# An antibody Fv against the ribonuclease P protein from Katanobacteria

A lysine stood in the middle of the site, a charged residue on a strand beside a patch of phenylalanines and near an arginine-rich helix. It belonged to the protein component of ribonuclease P from Katanobacteria, the target of this antibody Fv. All structures and binding effects described here were predicted by computation, and none was measured.

Target sequence: MLPRQYRLTDDYDYRRVRRLGKIYQTPFFIISFAPSKDPKSIRFGFIVSKKIDKRAVIRNRVTRLMREMVSLSINNIPLGFDFVFIAKARMLNADLSLIKSAFSSFLTSFR

Starting design: VH: QVQLKESGPGILQPSQTLSLTCSFSGFPNSYYIMFVSWIRQPSGKGLEWLAHIDLGNKKYYNPSLKSRLKISKDTSNNQVFLKITSVDTADTATYYCVQTFYGYWGQGTSVTVSS VL: DIVLTQSPGSLAVSLGQRATISCRASESLYGLDFSYLHWYQQKPGQPPKLLIYRDDFRASGIPDRFSGSGSRTDFTLTINPVEADDVATYYCQQDKKNLWTFGAGTKLEIK

Predicted complex (target, then binder):
């Protein structure tokens, strides 16, 4: 479970990260990321559009899957950034192992 | 608090290699040096982009100067480097490094290639 | 290479009036939901300073009298009202293909 301190909570921060951030593509989601104002923080936002699936139960499941991916990887994520994950259609059929592997590839590019 | 500082030779002769260093201080972490451009400006003239280093150590060069340029970084020392080979008087300019998140610029370093 | 053509090369504007600077790109700068077009201000003896990022987003600390507009290939920086502190050279810059180019610059003077 991703604690509240790791959550992007307002529309301004979502827009800032989406518009000013760098973009990394994976088969399952897009990662937009930008420096945080607090160098000791990391925060995460998740977007699952109704274009992915009209059913809220399904969209909530996709969101939970991405949150679990981040939670399991938290100690490997560089501090001082805000991240927004934007789901792609392939998330509907993805499992945690696949998306965690895609996320690990992204994290390696910071090194 | 946050600073980028360029350093270079000041003056050099034609055919030599220009070596420039961009040093980062006061940044909250070393990830800031992953996104750096080099830009130059001859006195009284416009801005010319030279090179960029990005995520995953990916490097980009101005196509008209590409054969003479090499960008690199040292994350341990929070430094980014630019080399320009076979300099000529046309390389006389102020050289800037830029952290490309939010557009932080150094103050610039003057380089003169004397004839 | 994407060429940026700025016009005019210089202009003189009375205090309190509107200044308009154009930048035309040789190909579309439109991406996801923004254009890869930025505006900088450079005062004599100083490095350039970011004014407008990604089309029309004002950088931190930039007053409302600076605005960006345009689409795809045709972009405008507007300064309204012009103040004495605005005497500078203004550059447009693009980074769409991760290859930067700058316009030639526009010098703004008070008449």

Numbering runs sequentially along each chain. Antibody residues are marked heavy or light, and all others belong to the target.

In the starting model that lysine, Lys22, formed a salt bridge with heavy Asp54 and lay against heavy Phe35 and heavy Phe101. The heavy chain covered the aromatic patch of Phe33, Phe81, Phe106 and Phe110, while the light chain met the helix at Arg19 and Leu20. Each variant was built on the working design, the best so far, and compared with it.

## The rim at Pro35 and Leu20

The first variant changed heavy Pro28 to Phe in CDR-H1 and heavy Tyr102 to Phe in CDR-H3. It was about level by the score and was not kept. The proline's contact with target Pro39 disappeared. Heavy Phe102 still rested on target Pro35 but, lacking a hydroxyl, no longer hydrogen-bonded to its backbone. Neither lost contact appeared essential.

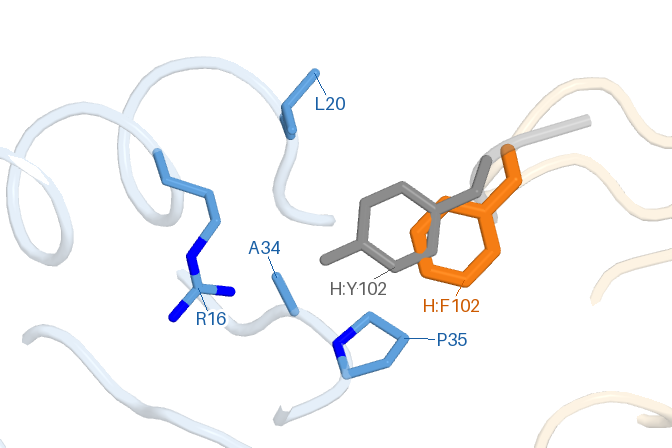
Heavy Tyr102 to Phe near Arg16, Leu20, Ala34 and Pro35, with the old side chain gray, the new one orange and target residues blue. These views use one predicted model apiece and draw its polar contacts as dashes; the text follows the consensus of the predictions, so the two can differ.

Light Ser35 to Asn in CDR-L1, with light Ala59 to Leu in CDR-L2, was expected to give a stronger binder, and this became the working design. Light position 35 made no lasting target contact in either form. Light Leu59, however, reached target Leu20, which the alanine had not. Covering that hydrophobic side chain was a plausible source of the gain, though the substitutions were not separated. Elsewhere, heavy Tyr32 met Phe81, light Leu32 met Gln25 and light Phe57 met Arg19.

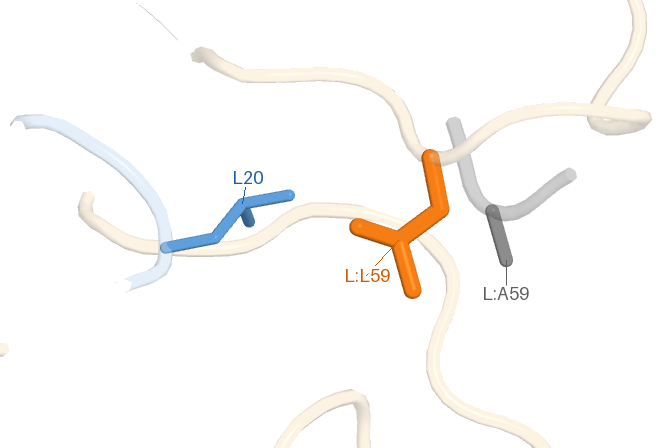
Light Ala59 to Leu beside target Leu20.

## The aromatic patch around Phe33

With heavy Phe35 to Gly in CDR-H1 and heavy Gly56 to Lys in CDR-H2, the Fv was far less likely to bind, by the model. No reliable complex emerged. The phenylalanine had lain against Lys22 and Phe33, and the glycine had shared a backbone hydrogen bond with Ser109. Removing the ring could have left a cavity, and the lysine could have crowded a close backbone approach.

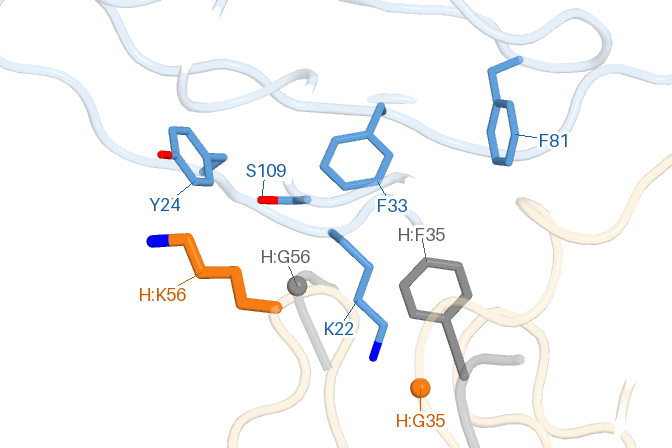
Heavy Phe35 to Gly and heavy Gly56 to Lys, with target Lys22, Tyr24, Phe33, Phe81 and Ser109.

Heavy Leu55 to Phe in CDR-H2 and light Asp56 to Glu in CDR-L2 made a variant that was far inferior by the score. The leucine had nestled among Phe33, Phe106, Ser109 and Phe110; the ring gained Tyr24 but lost Phe110. Light Glu56 did not keep the aspartate's salt bridge to Arg19, despite having the same charge. Heavy Tyr102 also lost the contacts it then had with Arg16 and Leu20. Shape and length may have mattered even where the chemistry was conserved.

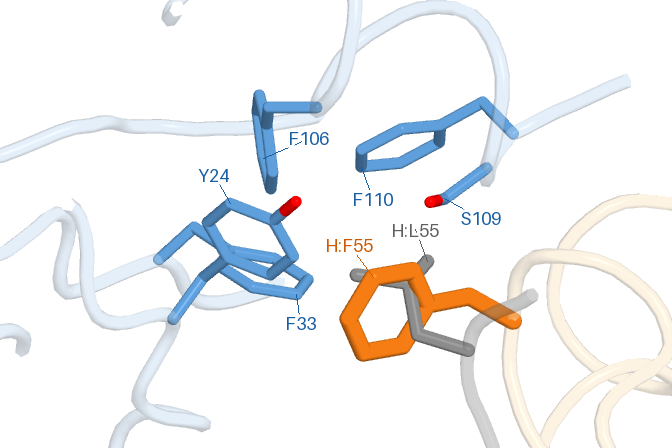
Heavy Leu55 to Phe among target Tyr24, Phe33, Phe106, Ser109 and Phe110.

The next variant paired heavy Leu55 to Gln with heavy Phe101 to Tyr in CDR-H3, and was expected to be a much weaker binder. The model could not place it with confidence. Heavy Phe101 had been surrounded by Lys22, Phe33, Ala34, Pro35 and Phe81, so both substitutions put polar groups into largely nonpolar surroundings. Either might have paid for shedding water without finding a hydrogen-bond partner.

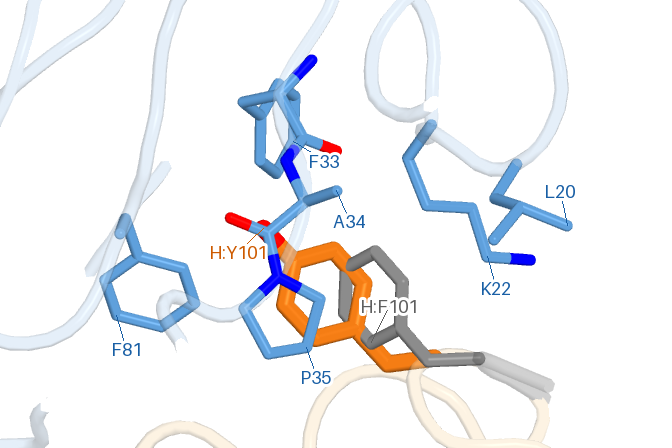
Heavy Phe101 to Tyr among target Leu20, Lys22, Phe33, Ala34, Pro35 and Phe81.

On its own, heavy Leu55 to Trp left the Fv less likely to bind, by the model. The indole kept Phe33 and Ser109 and reached Lys22 and Tyr24, but gave up Phe106 and Phe110. This suggested that the pocket suited a compact, branched side chain, and that extra hydrophobic bulk could not replace a good fit.

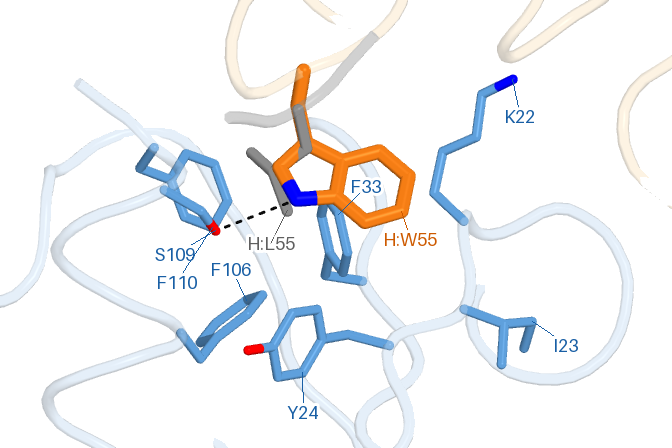
Heavy Leu55 to Trp, with target Lys22, Tyr24, Phe33, Phe106, Ser109 and Phe110.

Two adjacent CDR-H2 substitutions, heavy Asp54 to Gln and heavy Leu55 to Lys, proved far inferior by the score. In the working design the aspartate only grazed Lys22, and the glutamine made no persistent contact. The new lysine lay along Tyr24, Phe33, Phe106 and Ser109 but missed Phe110. A positive charge in this nonpolar pocket, on an already basic target, seemed the likelier problem.

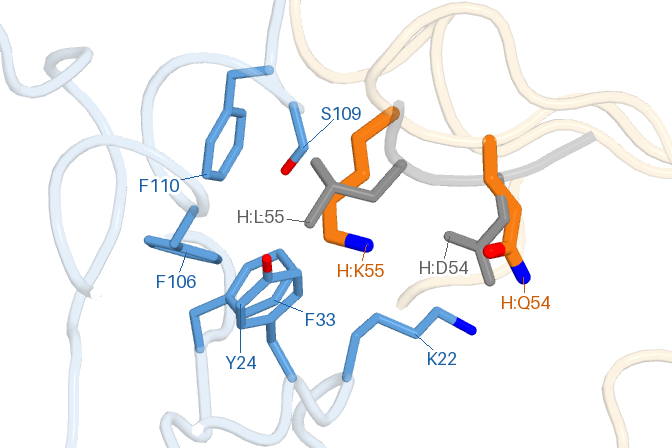
Heavy Asp54 to Gln and heavy Leu55 to Lys, with target Lys22, Tyr24, Phe33, Phe106 and Phe110.

## Around Lys22

Changing heavy Phe35 to Tyr and heavy Thr100 to Lys in CDR-H3 gave a variant expected to be a far weaker binder. Its position on the target was uncertain, so no new contacts could be read. The threonine had hydrogen-bonded to Lys22, and a lysine in its place would probably have repelled that residue. The tyrosine also added a hydroxyl to the ring that had lain against Lys22 and Phe33.

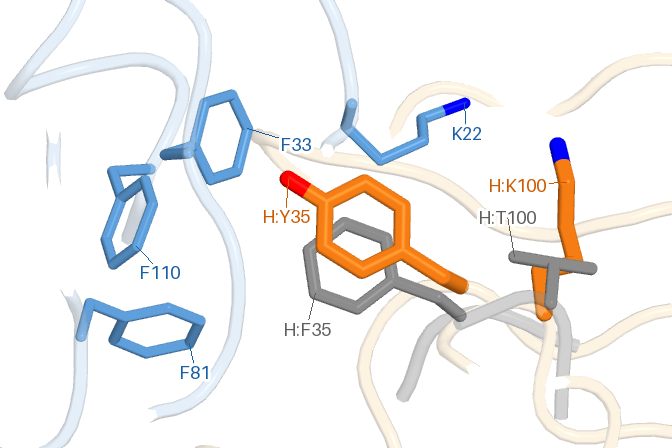
Heavy Phe35 to Tyr and heavy Thr100 to Lys near target Lys22, Phe33, Phe81 and Phe110.

Heavy Asp54 to Tyr left the Fv about as likely to bind, by the model, and the aspartate stayed. Where the acid had only brushed Lys22, the tyrosine lay against it and hydrogen-bonded to the backbone of Ile23. The added contacts brought no clear benefit, which suggested a tolerant position that did not require a charge.

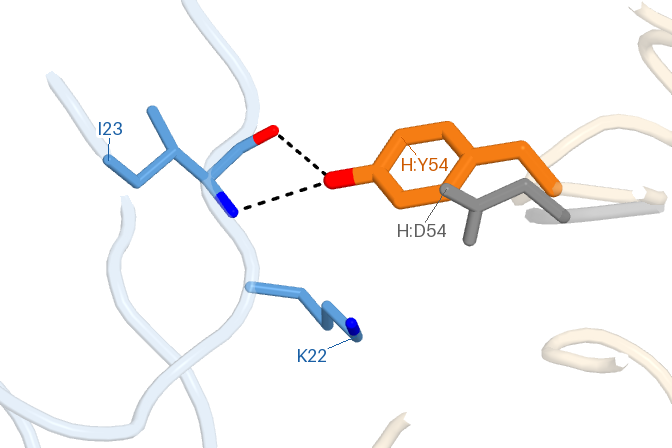
Heavy Asp54 to Tyr beside target Lys22 and Ile23.

Heavy Asp54 to Glu together with heavy Tyr102 to Thr was roughly equal by the score and was not adopted. The longer acid formed a salt bridge with Lys22. The threonine lost the tyrosine's hydrogen bond to Arg16 and its packing against Leu20 and Pro35. A gain and a loss may have cancelled, or both may have been small.

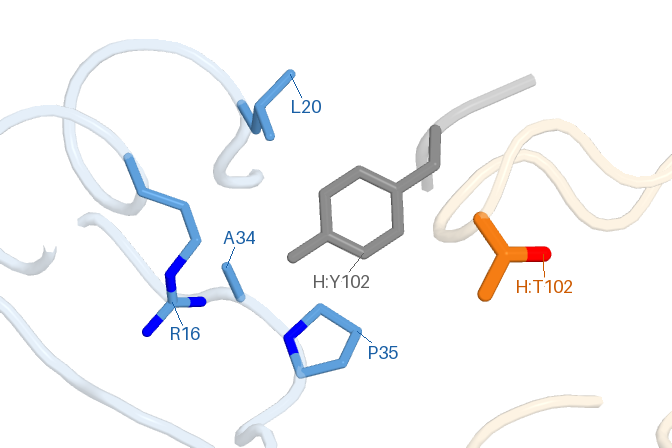
Heavy Tyr102 to Thr near target Arg16, Leu20, Ala34 and Pro35.

## CDR-L1 and the heavy-chain loops

After light Gly31 to Glu in CDR-L1, the Fv was more likely to bind, by the model, and the variant became the working design. Neither residue held a contact with the target. Light Phe34 newly met Arg19, while heavy Tyr32 left Phe81, heavy Tyr102 lost its hydrogen bond to Arg16 and light Arg54 lost one to the Arg19 backbone. The contacts did not explain the gain; long-range attraction to the basic target or a change in loop shape might have.

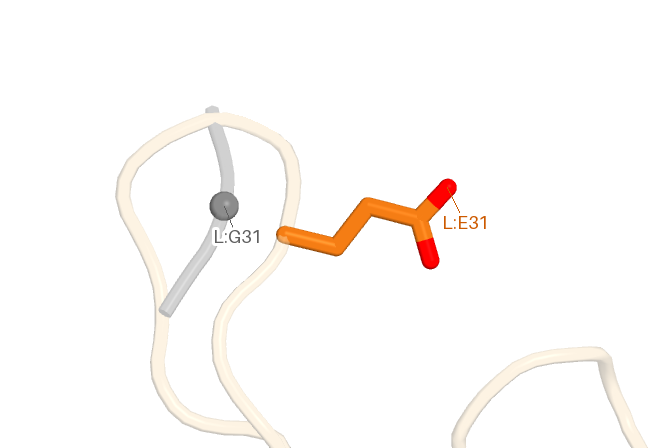
Light Gly31 to Glu, with no target residue near enough to be drawn.

A variant carrying heavy Asn29 to Leu in CDR-H1 and light Glu31 to Tyr was expected to be a weaker binder. The leucine could not reproduce the asparagine's hydrogen bond to the backbone of Leu79, and the tyrosine only skimmed Gln25. Giving up the glutamate, which had been favorable on its own, may have accounted for part of the decline.

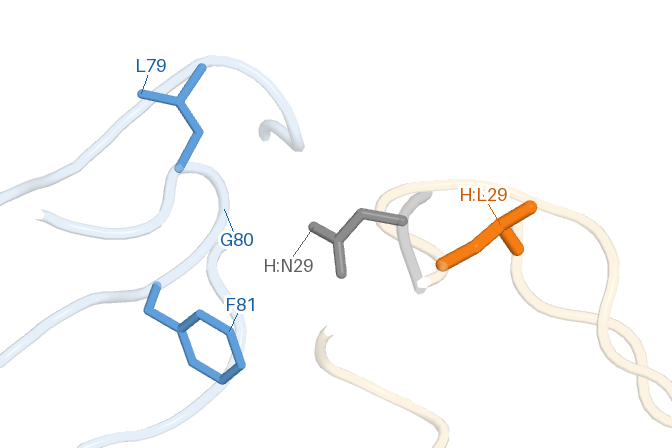
Heavy Asn29 to Leu near target Leu79, Gly80 and Phe81.

Heavy Gly56 to Ala with heavy Tyr102 to Ile was inferior by the score. The alanine kept the backbone hydrogen bond to Ser109 and added packing against it. The isoleucine lost the tyrosine's hold on Leu20 and Pro35, and heavy Asn29 came away from Leu79. Lost packing or a strained CDR-H2 backbone could have been responsible.

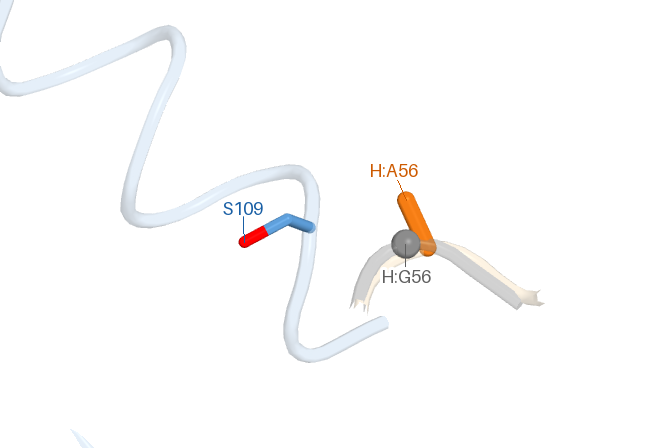
Heavy Gly56 to Ala beside target Ser109.

Heavy Phe35 to Tyr, this time alone, made the Fv less likely to bind, by the model. The ring still met Lys22 and Phe33, so the contacts gave no explanation. The hydroxyl may have been cramped or left without a partner. The penalty was smaller than in the earlier pairing with heavy Lys100, hinting that the lysine had added a cost of its own.

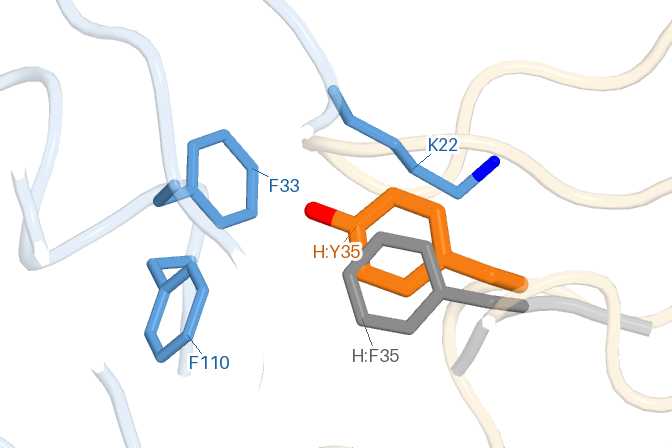
Heavy Phe35 to Tyr with target Lys22, Phe33 and Phe110.

Combining heavy Leu55 to Phe with heavy Gly56 to Ala produced an expected weaker binder. The leucine by now also touched Tyr24; the phenylalanine lost that contact but kept the others, including Phe110. The alanine touched Ser109 without the backbone hydrogen bond. Heavy Pro28, heavy Asn29 and heavy Tyr31 lost contacts too, as if added bulk in CDR-H2 had shifted the neighboring loop.

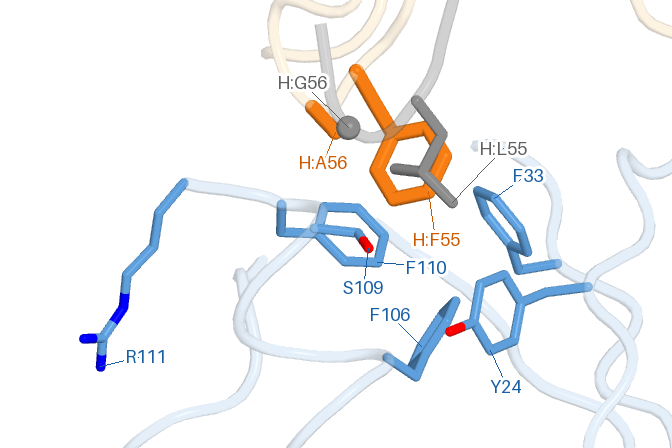
Heavy Leu55 to Phe and heavy Gly56 to Ala near target Tyr24, Phe33, Phe106, Ser109 and Phe110.

In CDR-L1, light Asp33 to Lys and light Tyr36 to Phe together came out inferior by the score. Reversing the charge removed a salt bridge to Arg18, while the phenylalanine lost only a marginal contact with Ile23. The charge reversal beside an arginine-rich helix was the more plausible cause.

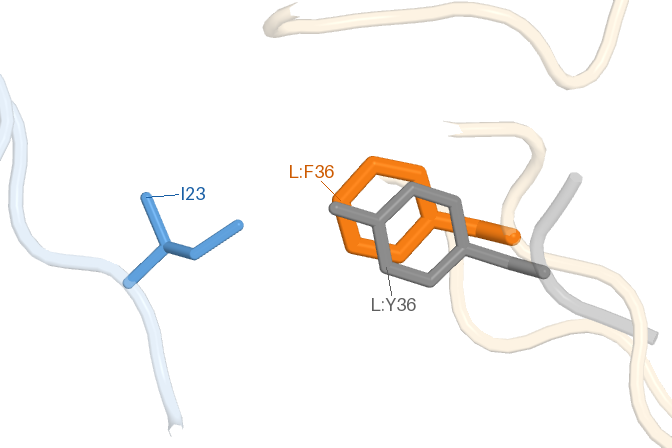
Light Tyr36 to Phe near target Ile23.

## CDR-H3, CDR-H1 and the basic side chains

The single substitution of heavy Tyr102 to Asp was expected to yield a much weaker binder. The aspartate formed a salt bridge with Arg16 but gave up Leu20 and Pro35, and heavy Asn29 lost its hydrogen bond to Leu79. Since threonine had been tolerated here in a paired variant, losing the ring was probably not the whole explanation. A carboxylate may have been especially costly beside those nonpolar residues.

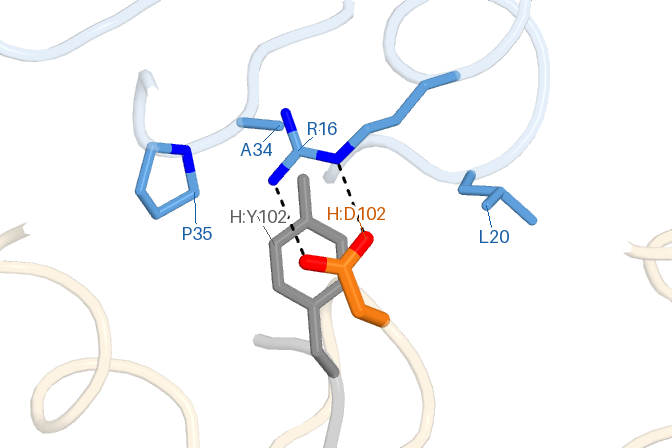
Heavy Tyr102 to Asp among target Arg16, Leu20, Ala34 and Pro35.

Heavy Asn29 to Arg with heavy Thr100 to Glu was superior by the score and became the working design. The glutamate turned the threonine's hydrogen bond with Lys22 into a salt bridge. The arginine gave up the bond to Leu79 and only brushed Pro39. Heavy Phe27 gained Pro39 and heavy Tyr102 regained Arg16, while heavy Tyr31 and heavy Tyr32 shed some packing. The salt bridge was the most plausible benefit, although neither substitution was tested alone.

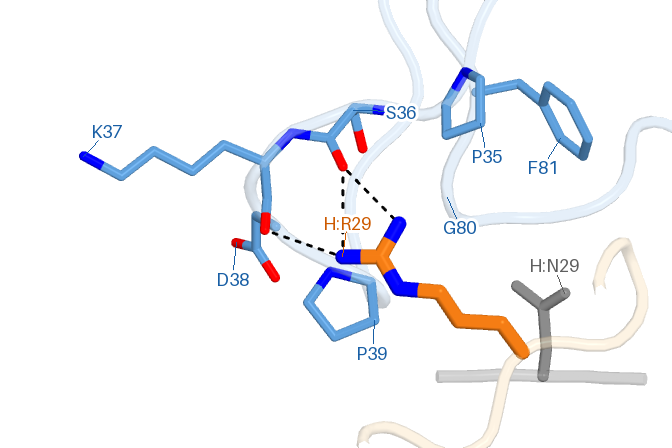
Heavy Asn29 to Arg near target Pro35, Lys37, Asp38, Pro39, Gly80 and Phe81.

## What the target wants from a binder

That last variant was the best overall. It had a confidently modelled interface and was expected to be a far stronger binder than the starting design. It carried heavy Asn29 to Arg, heavy Thr100 to Glu, light Gly31 to Glu, light Ser35 to Asn and light Ala59 to Leu.

Final design: VH: QVQLKESGPGILQPSQTLSLTCSFSGFPRSYYIMFVSWIRQPSGKGLEWLAHIDLGNKKYYNPSLKSRLKISKDTSNNQVFLKITSVDTADTATYYCVQEFYGYWGQGTSVTVSS VL: DIVLTQSPGSLAVSLGQRATISCRASESLYELDFNYLHWYQQKPGQPPKLLIYRDDFRLSGIPDRFSGSGSRTDFTLTINPVEADDVATYYCQQDKKNLWTFGAGTKLEIK

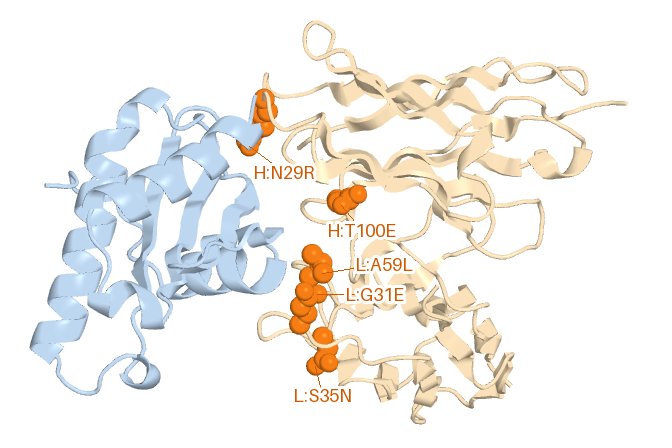
The whole final complex, with the target pale blue, the binder pale orange and side chains that differ from the start as orange spheres.

The predictions favored a closely fitted nonpolar core on the target's aromatic patch: heavy Phe35 against Lys22 and Phe33, heavy Leu55 among Phe33, Phe106 and Phe110, and heavy Phe101 between Phe33, Pro35 and Phe81. Heavy Gly56 supplied the backbone hydrogen bond to Ser109. At the rim, they favored designs that covered Leu20 and Pro35, with light Leu59 and a ring at heavy 102.

They also favored well-placed acids: heavy Glu100 at Lys22, light Asp56 at Arg19, light Asp33 near Arg18, and light Glu31 without any direct partner. Of these, only light Glu31 was tested in isolation. Heavy position 54 was comparatively tolerant.

The predictions disfavored larger or polar replacements for heavy Leu55, a hydroxyl on heavy Phe35, variants that enlarged heavy Gly56, and variants that put lysine opposite the target's basic residues. An acid did not suit every position, however: at heavy 102, a salt bridge did not make up for placing a charge beside the nonpolar rim.